# Substitutions in a minibinder against a bacterial oxidase-domain protein

A strand-borne tryptophan stood out among the many acidic residues of the site studied here. It belonged to the target, a bacterial pyridoxamine 5'-phosphate oxidase N-terminal domain-containing protein.

Target sequence: MELVNKSKKGKLSSKEIDEFLALPIIARIATVKPDGAPHVAPVWQQWDGEAMWVIPRSQSSWYANLSREPRVCISCADDINPEHARVTIEGIAEVVSGPVPLIGQVKQIADEMAIRYMGPEGPSYGAKTAGRLRYLVKITPTKITSWRGEWHKRYIVTE

Starting minibinder, 86 residues: SDRARELIRFARRVYRRIKNKGFDDKELAKELRKLGKKLKEYRKRIKDKFKKRRLRVKIRLVENKGALTKEQIMYLIDILIFFLKS

Computed backbone of the complex, before any changes:
């Protein structure tokens, strides 16, 4: 994956955030365990321009965590390109639908994610587990931070 | 709908030309802008707020100015076609 305009560094515009979050970059969702300890899991996500959507299976531990403590944080970062473009979303998780099998609106969103992360065969792979129960979770941002290019100037000034 | 089918045909044509290396970068950008304009008109008629919002992001991506590779654009067209069929 490659972002255009390497010479432009700093915070991403809202358009650039939309572009970045449409790439097949695995999101990492931080949730709070019952004892207050951090947990992080890799997840597929879908960004709609205002909210981020995830589809946990009902048995996943990170779903159990966010259903109890809805404050979450999501990190998306480009591991490959040297500018290390990144977006972090602090947000509130809300269960919009489920538990349901992979049908209806949940299936439509999941299949779109599967195409993005796996390519055209993604939905066929998902169909093999379509009976497993899932939730549709909306994450509403409370704070979005982003950067690409050289580090923030507070990190660049050394010595 | 007839509008969705027309858009799917246009999107498939763009996909095939990318696959067959039938575009230079300027030609591709022009065709994507044309597709973007058609999608904007289609979006105006969508009543479902969530579907309307999802399409806005796809339009921004289609109207990129060289931010995406040809392979990434092909994936986005696949996603767009899937969206338009739903």
């Amino acid at each position: 994956m490659e972002l255009v305009n390497k010479s432009k560094k700093g915070k991403l515009s809202s358009k650039e955030i939309d572009e970045f979050l449409a790439l097949p970059i695995i999101a990492r969702i931080a949730t709070v365990k019952p004892d207050g300890a951090p947990h992080v899991a890799p997840v597929w996500q879908q960004w709609d321009g205002e909210a981020m959507w995830v589809i946990p299976r009902s048995q996943s531990s990170w779903y159990a965590n966010l259903s109890r403590e809805p404050r979450v944080c999501i990190s998306c970062a480009d591991d490959i390109n040297p500018e290390h473009a990144r977006v972090t979303i602090e947000g509130i998780a809300e269960v919009v639908s489920g538990p349901v099998p992979l049908i209806g609106q949940v299936k439509q969103i999941a299949d779109e994610m599967a195409i993005r992360y796996m390519g055209p065969e993604g939905p066929s792979y998902g169909a093999k587990t379509a009976g497993r129960l899932r939730y549709l979770v909306k994450i509403t941002p409370t704070k979005i931070t982003s950067w690409r290019g050289e580090w923030h100037k507070r990190y660049i000034v050394t010595e | 709908s007839d509008r969705a089918r027309e858009l799917i045909r246009f999107a498939r044509r763009v996909y095939r030309r990318i696959k067959n290396k039938g575009f230079d970068d300027k030609e591709l950008a022009k065709e994507l802008r044309k597709l973007g304009k058609k999608l904007k008109e289609y979006r105006k008629r969508i009543k479902d707020k969530f579907k309307k919002r999802r399409l806005r992001v796809k339009i921004r991506l289609v109207e990129n100015k060289g931010a995406l590779t040809k392979e990434q654009i092909m994936y986005l067209i696949d996603i767009l076609i899937f969206f338009l069929k739903s």

Nothing was tested at the bench; all structures and effects on binding were model predictions. In each trial, a script made substitutions in the best design so far, called the baseline.

## Trial 1: R54I + R56W + R60Q

Three arginines in the binder's helix 3 were replaced. The starting design had no reliable placement on the target, so their contacts were unknown. The variant ranked worse and was dropped. It too lacked a reliable placement, leaving the loss unexplained.

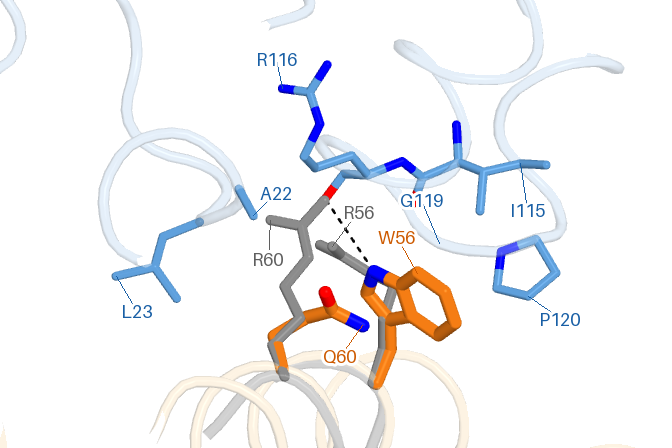
R56W and R60Q, with the old binder laid onto the new pose, old side chains in gray, new ones in orange and target residues, including Ala22, Ile115 and Arg116, in blue. Here and below, any dashes link polar atoms that lie close in one sampled model; some don't hold up in repeat predictions, and the text doesn't count them.

## Trial 2: D78S + I79L

Binder Asp78 and Ile79, in helix 4, likewise had no assignable partners. Computed binding went down, and the starting design remained the baseline. The pose was still too uncertain to suggest why.

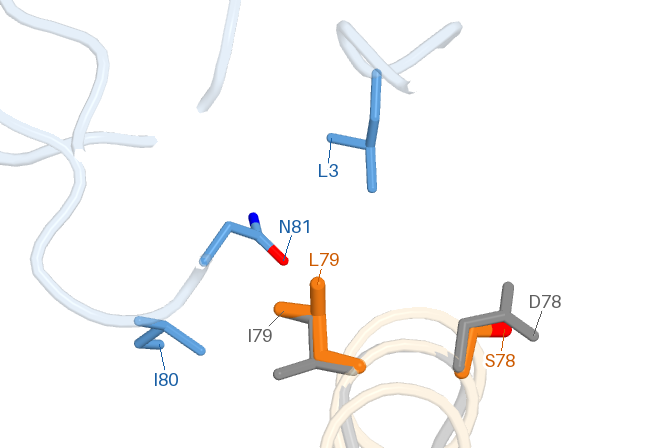
D78S and I79L, with the old binder laid onto the new pose, beside target Leu3, Ile80 and Asn81.

## Trial 3: F82L

Leucine replaced Phe82, another helix 4 residue with unknown contacts. The predicted gain was large, and F82L entered the baseline. In a now credible pose, Leu82 lay against target Asp111 and Glu112 and made a backbone hydrogen bond to target Gln108. The smaller side chain probably fitted this target helix better than a rigid ring.

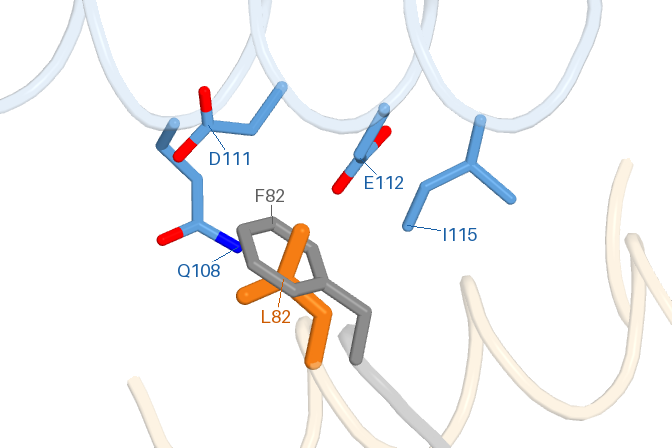
F82L with target Gln108, Asp111, Glu112 and Ile115.

## Trial 4: F50S + Q72Y

Binder Phe50, in helix 3, rested on target Trp53, Gln105 and Ile109, while Gln72, in helix 4, grazed target Leu23 and Pro24. The variant ranked far worse and was discarded. Ser50 only brushed Gln105, Tyr72 leaned on Pro24, and binder Arg54 lost its salt bridge to target Glu112. Lost aromatic packing was a plausible cause, though neither substitution was isolated here.

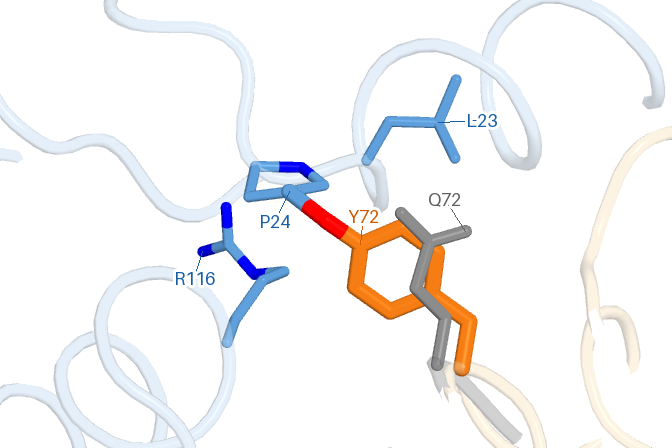
Q72Y with target Leu23, Pro24 and Arg116.

## Trial 5: K58L + L82I

Binder Lys58, in helix 3, formed a salt bridge with target Glu112, which binder Leu82 also touched. The new design was expected to be a much weaker binder and was set aside. It had no dependable pose. Either the missing charge or isoleucine's branching near the backbone could have been responsible.

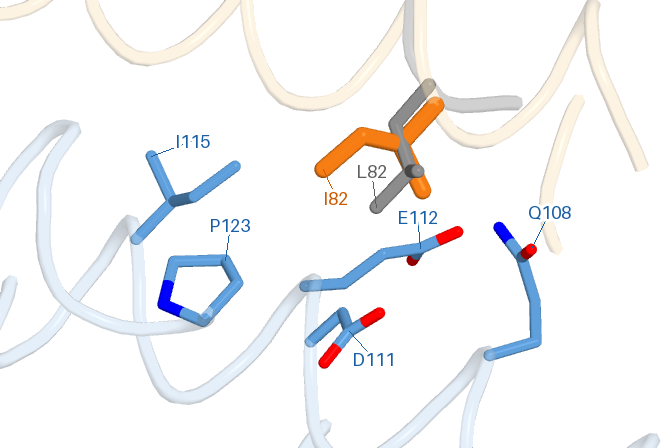
L82I with target Gln108, Asp111, Glu112 and Ile115.

## Trial 6: L61M + Y75R

Binder Leu61, in helix 3, contacted target Glu19 and Ala22; Tyr75, in helix 4, covered target Ile115, Gly119 and Pro120. Computed binding went up, and both substitutions were kept.

Met61 retained leucine's partners. Arg75 stayed against Ile115 and Gly119 and hydrogen-bonded to the backbone of target Arg116. Binder Asn64 exchanged contact with target Lys15 for a hydrogen bond to Glu19. The new polar contacts may have helped, but neither substitution could be credited alone.

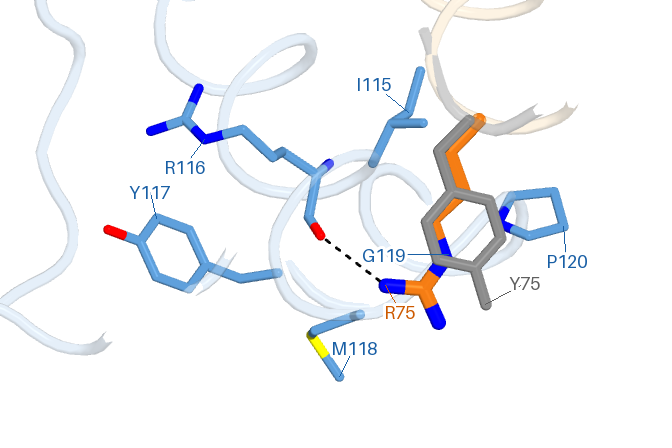
Y75R with target Ile115, Arg116, Gly119 and Pro120.

## Trial 7: R53Y + Q72E + R75K

Binder Arg53, in helix 3, made salt bridges to target Asp48 and Glu50, although it lay near the target's positive Lys138. Binder Gln72 skimmed target Leu23 and Pro24, and Arg75 held the target backbone at Arg116. The result was far inferior by the score, so the baseline stood. No trustworthy pose remained, perhaps because the set removed salt bridges and added negative charge against an acidic site.

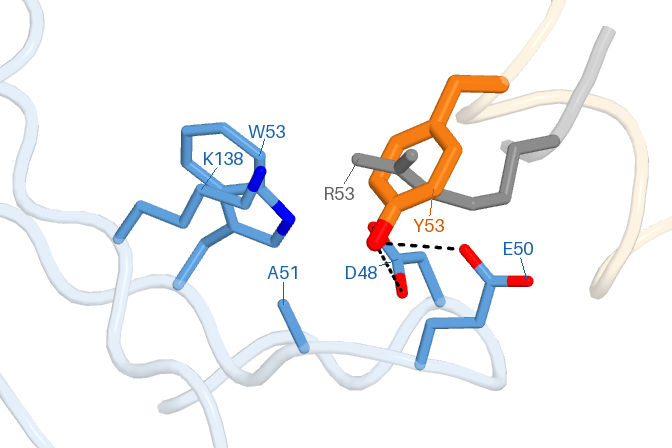
R53Y with target Asp48, Glu50, Trp53 and Lys138.

## Trial 8: N64W + L82A

Asn64, in a binder loop, hydrogen-bonded to target Glu19, while Leu82 sat against target Asp111 and Glu112. A large predicted loss ruled the pair out. Trp64 kept the hydrogen bond and added packing on Glu19, but Ala82 gave up leucine's contacts and scarcely reached target Ile115. Alanine was probably too short, although tryptophan may have contributed.

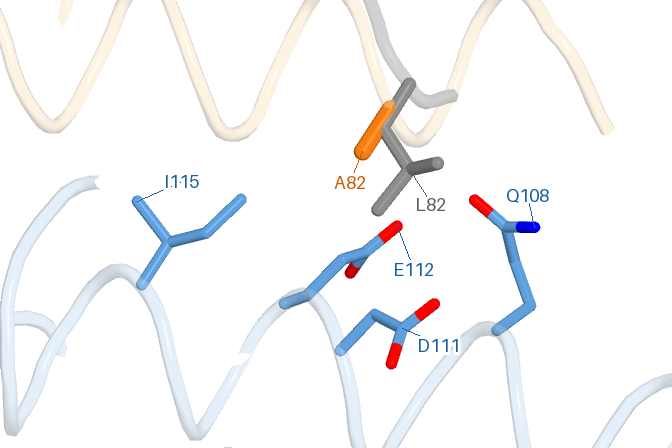
L82A with target Gln108, Asp111, Glu112 and Ile115.

## Trial 9: K58L + I79M

Binder Lys58 paired with target Glu112, and binder Ile79 nestled against target Glu112, Ile115 and Arg116. Computed binding fell sharply, and the baseline was unchanged. The model could no longer place the binder reliably. Trial 5 had shared both K58L and this outcome, casting suspicion on the lost salt bridge without proving its role.

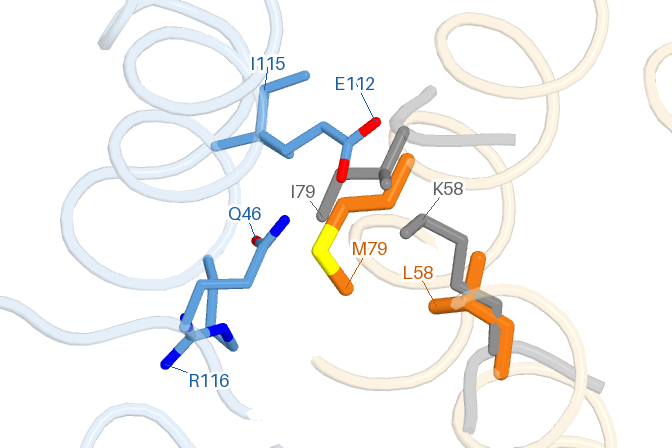
K58L and I79M with target Gln46, Glu112, Ile115 and Arg116.

## Trial 10: S86N

The binder's terminal Ser86 made only glancing contact with target Gln108. The variant ranked about the same and was not adopted. Asn86 lay more fully against Gln108, but binder Leu82 lost its backbone hydrogen bond to that residue. The changes may have cancelled, or both may have mattered little.

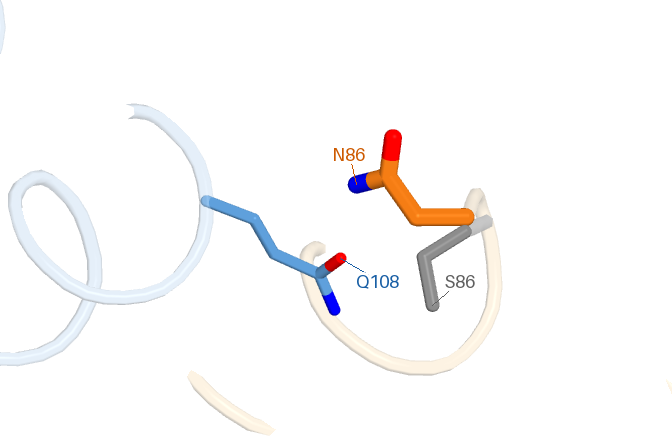
S86N with target Gln108.

## Trial 11: R54S

Binder Arg54, in helix 3, shared target Glu112 with Lys58 as a salt-bridge partner. Serine gave a predicted loss, so arginine stayed. Ser54 made no consistent contact with the target. This single substitution suggested that the position benefited from arginine's reach and positive charge.

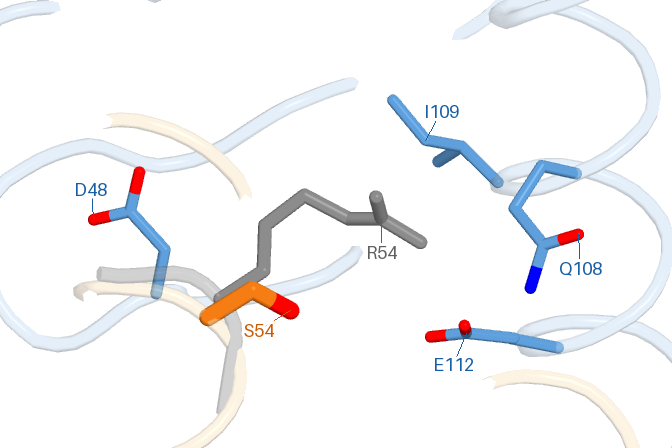
R54S with target Asp48, Gln108, Ile109 and Glu112.

## Trial 12: F50S

Binder Phe50, still resting on target Trp53, Gln105 and Ile109, was now replaced alone. The design ranked worse and was rejected. Ser50 hardly reached Gln105, and binder Leu82 lost its backbone hydrogen bond to target Gln108. A small polar group presumably could not cover the hydrophobic patch as the ring had.

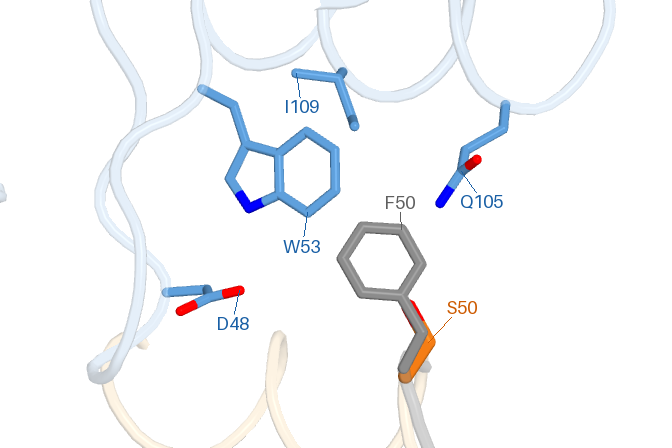
F50S with target Trp53, Gln105 and Ile109.

## Trial 13: R60Y + I79M + F83I

In binder helix 3, Arg60 lay along target Lys15 and Glu19 and formed a salt bridge with target Asp18. In helix 4, Ile79 contacted target Glu112, Ile115 and Arg116, while Phe83 just brushed target Gln108 and Glu112. The variant was superior by the score and became the baseline.

Tyr60 kept arginine's packing but traded the salt bridge for a hydrogen bond to Glu19. Met79 retained isoleucine's partners, and Ile83 settled against Glu112. Elsewhere, binder Phe50 gained contact with target Gln108 and Leu136, and binder Arg54 hydrogen-bonded to Gln108. Binder Arg53 lost packing on target Glu50, and binder Arg56 and Asn64 lost hydrogen bonds to target Gly49 and Glu19, respectively. Closer seating on the target helix may have outweighed these losses, though each substitution's share was unknown.

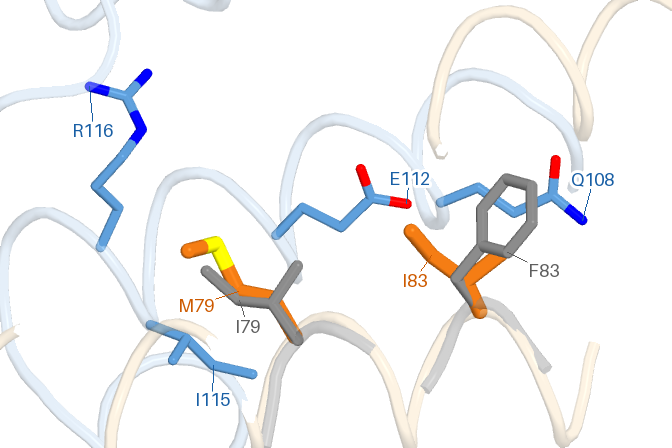
I79M and F83I with target Gln108, Glu112, Ile115 and Arg116.

## Trial 14: V57N + K58R

Binder Val57, in helix 3, lay against target Asp18 and Asp48, while its neighbour Lys58 paired with target Glu112. The variant was expected to bind much more weakly and was abandoned. Its pose was unreliable even though position 58 stayed positive. Asparagine's polarity and poor helix propensity, or arginine's bulkier tip, might have disturbed the fit.

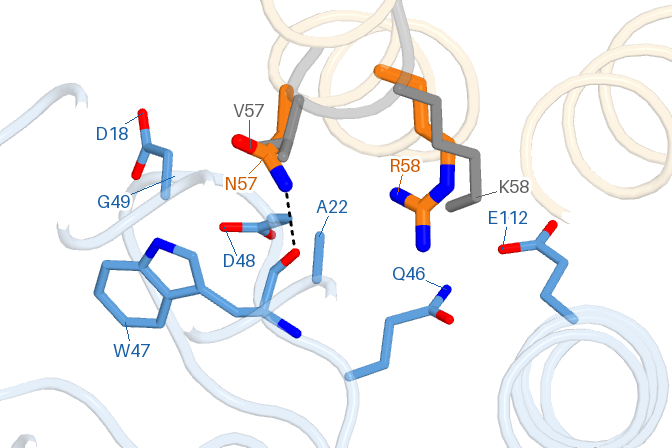
V57N and K58R with target Asp18, Asp48 and Glu112.

## Trial 15: V57I

Isoleucine added a carbon to binder Val57 where it met target Asp18 and Asp48. Computed binding went down, and valine was retained. Ile57 kept both partners, binder Arg56 gained a salt bridge to Asp18, and binder Lys58 gained packing on target Glu112. However, binder Phe50 lost contact with target Gln108 and Leu136, and binder Arg54 lost packing on Glu112. The extra bulk may have shifted helix 3.

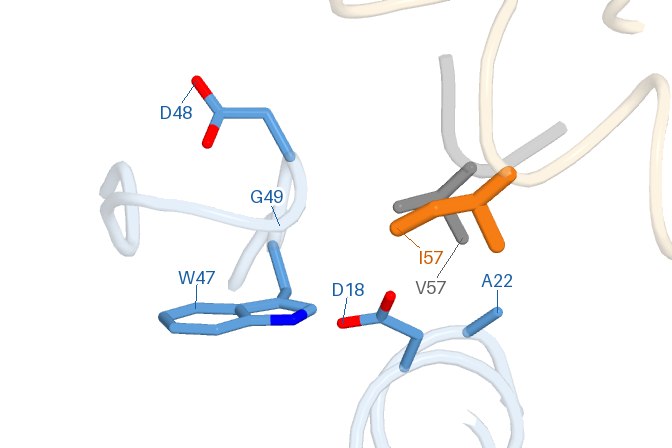
V57I with target Asp18, Ala22, Trp47 and Asp48.

## What the predictions favored

The best design came from trial 13. It carried R60Y + L61M + Y75R + I79M + F82L + F83I, ranked far better than the start and had a confidently predicted interface.

Final sequence: SDRARELIRFARRVYRRIKNKGFDDKELAKELRKLGKKLKEYRKRIKDKFKKRRLRVKIYMVENKGALTKEQIMRLIDMLILILKS

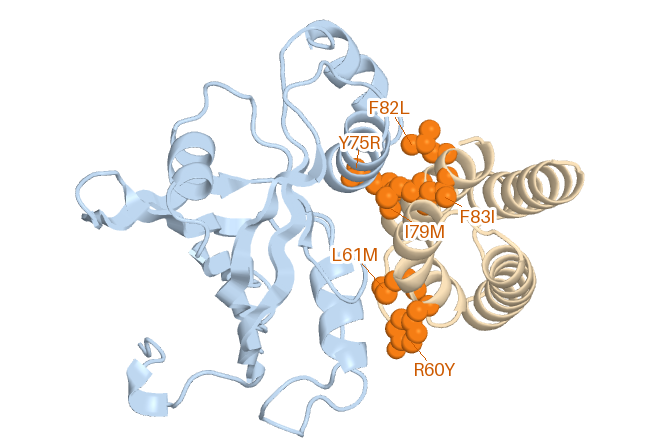
The whole final complex, with the target in pale blue, the binder in pale orange and side chains that differ from the start as orange spheres.

Binder helices 3 and 4 carried the modelled interface. Single substitutions gave the clearest preferences: an aromatic ring at 50 for target Trp53 and Ile109, a long positive side chain at 54 for target Glu112, compact valine at 57, and leucine at 82, which finished against target Asp111 and Ile115.

Grouped substitutions gave less certain support to binder Arg53 facing target Asp48 and Glu50, Lys58 facing target Glu112, and Arg75 reaching the target backbone at Arg116. The same caution applied to binder Tyr60 and Met61 around target Glu19, and to nonpolar Met79 and Ile83 around target Glu112.

Overall, the predictions favored positive side chains opposite the target's acidic Asp48, Glu50 and Glu112, supported by closely sized hydrophobic packing. They argued against serine at binder position 50, extra bulk at 57, phenylalanine at 82 and loss of charge at 54, and more tentatively against alanine or isoleucine at 82 and neutral residues at 53 or 58.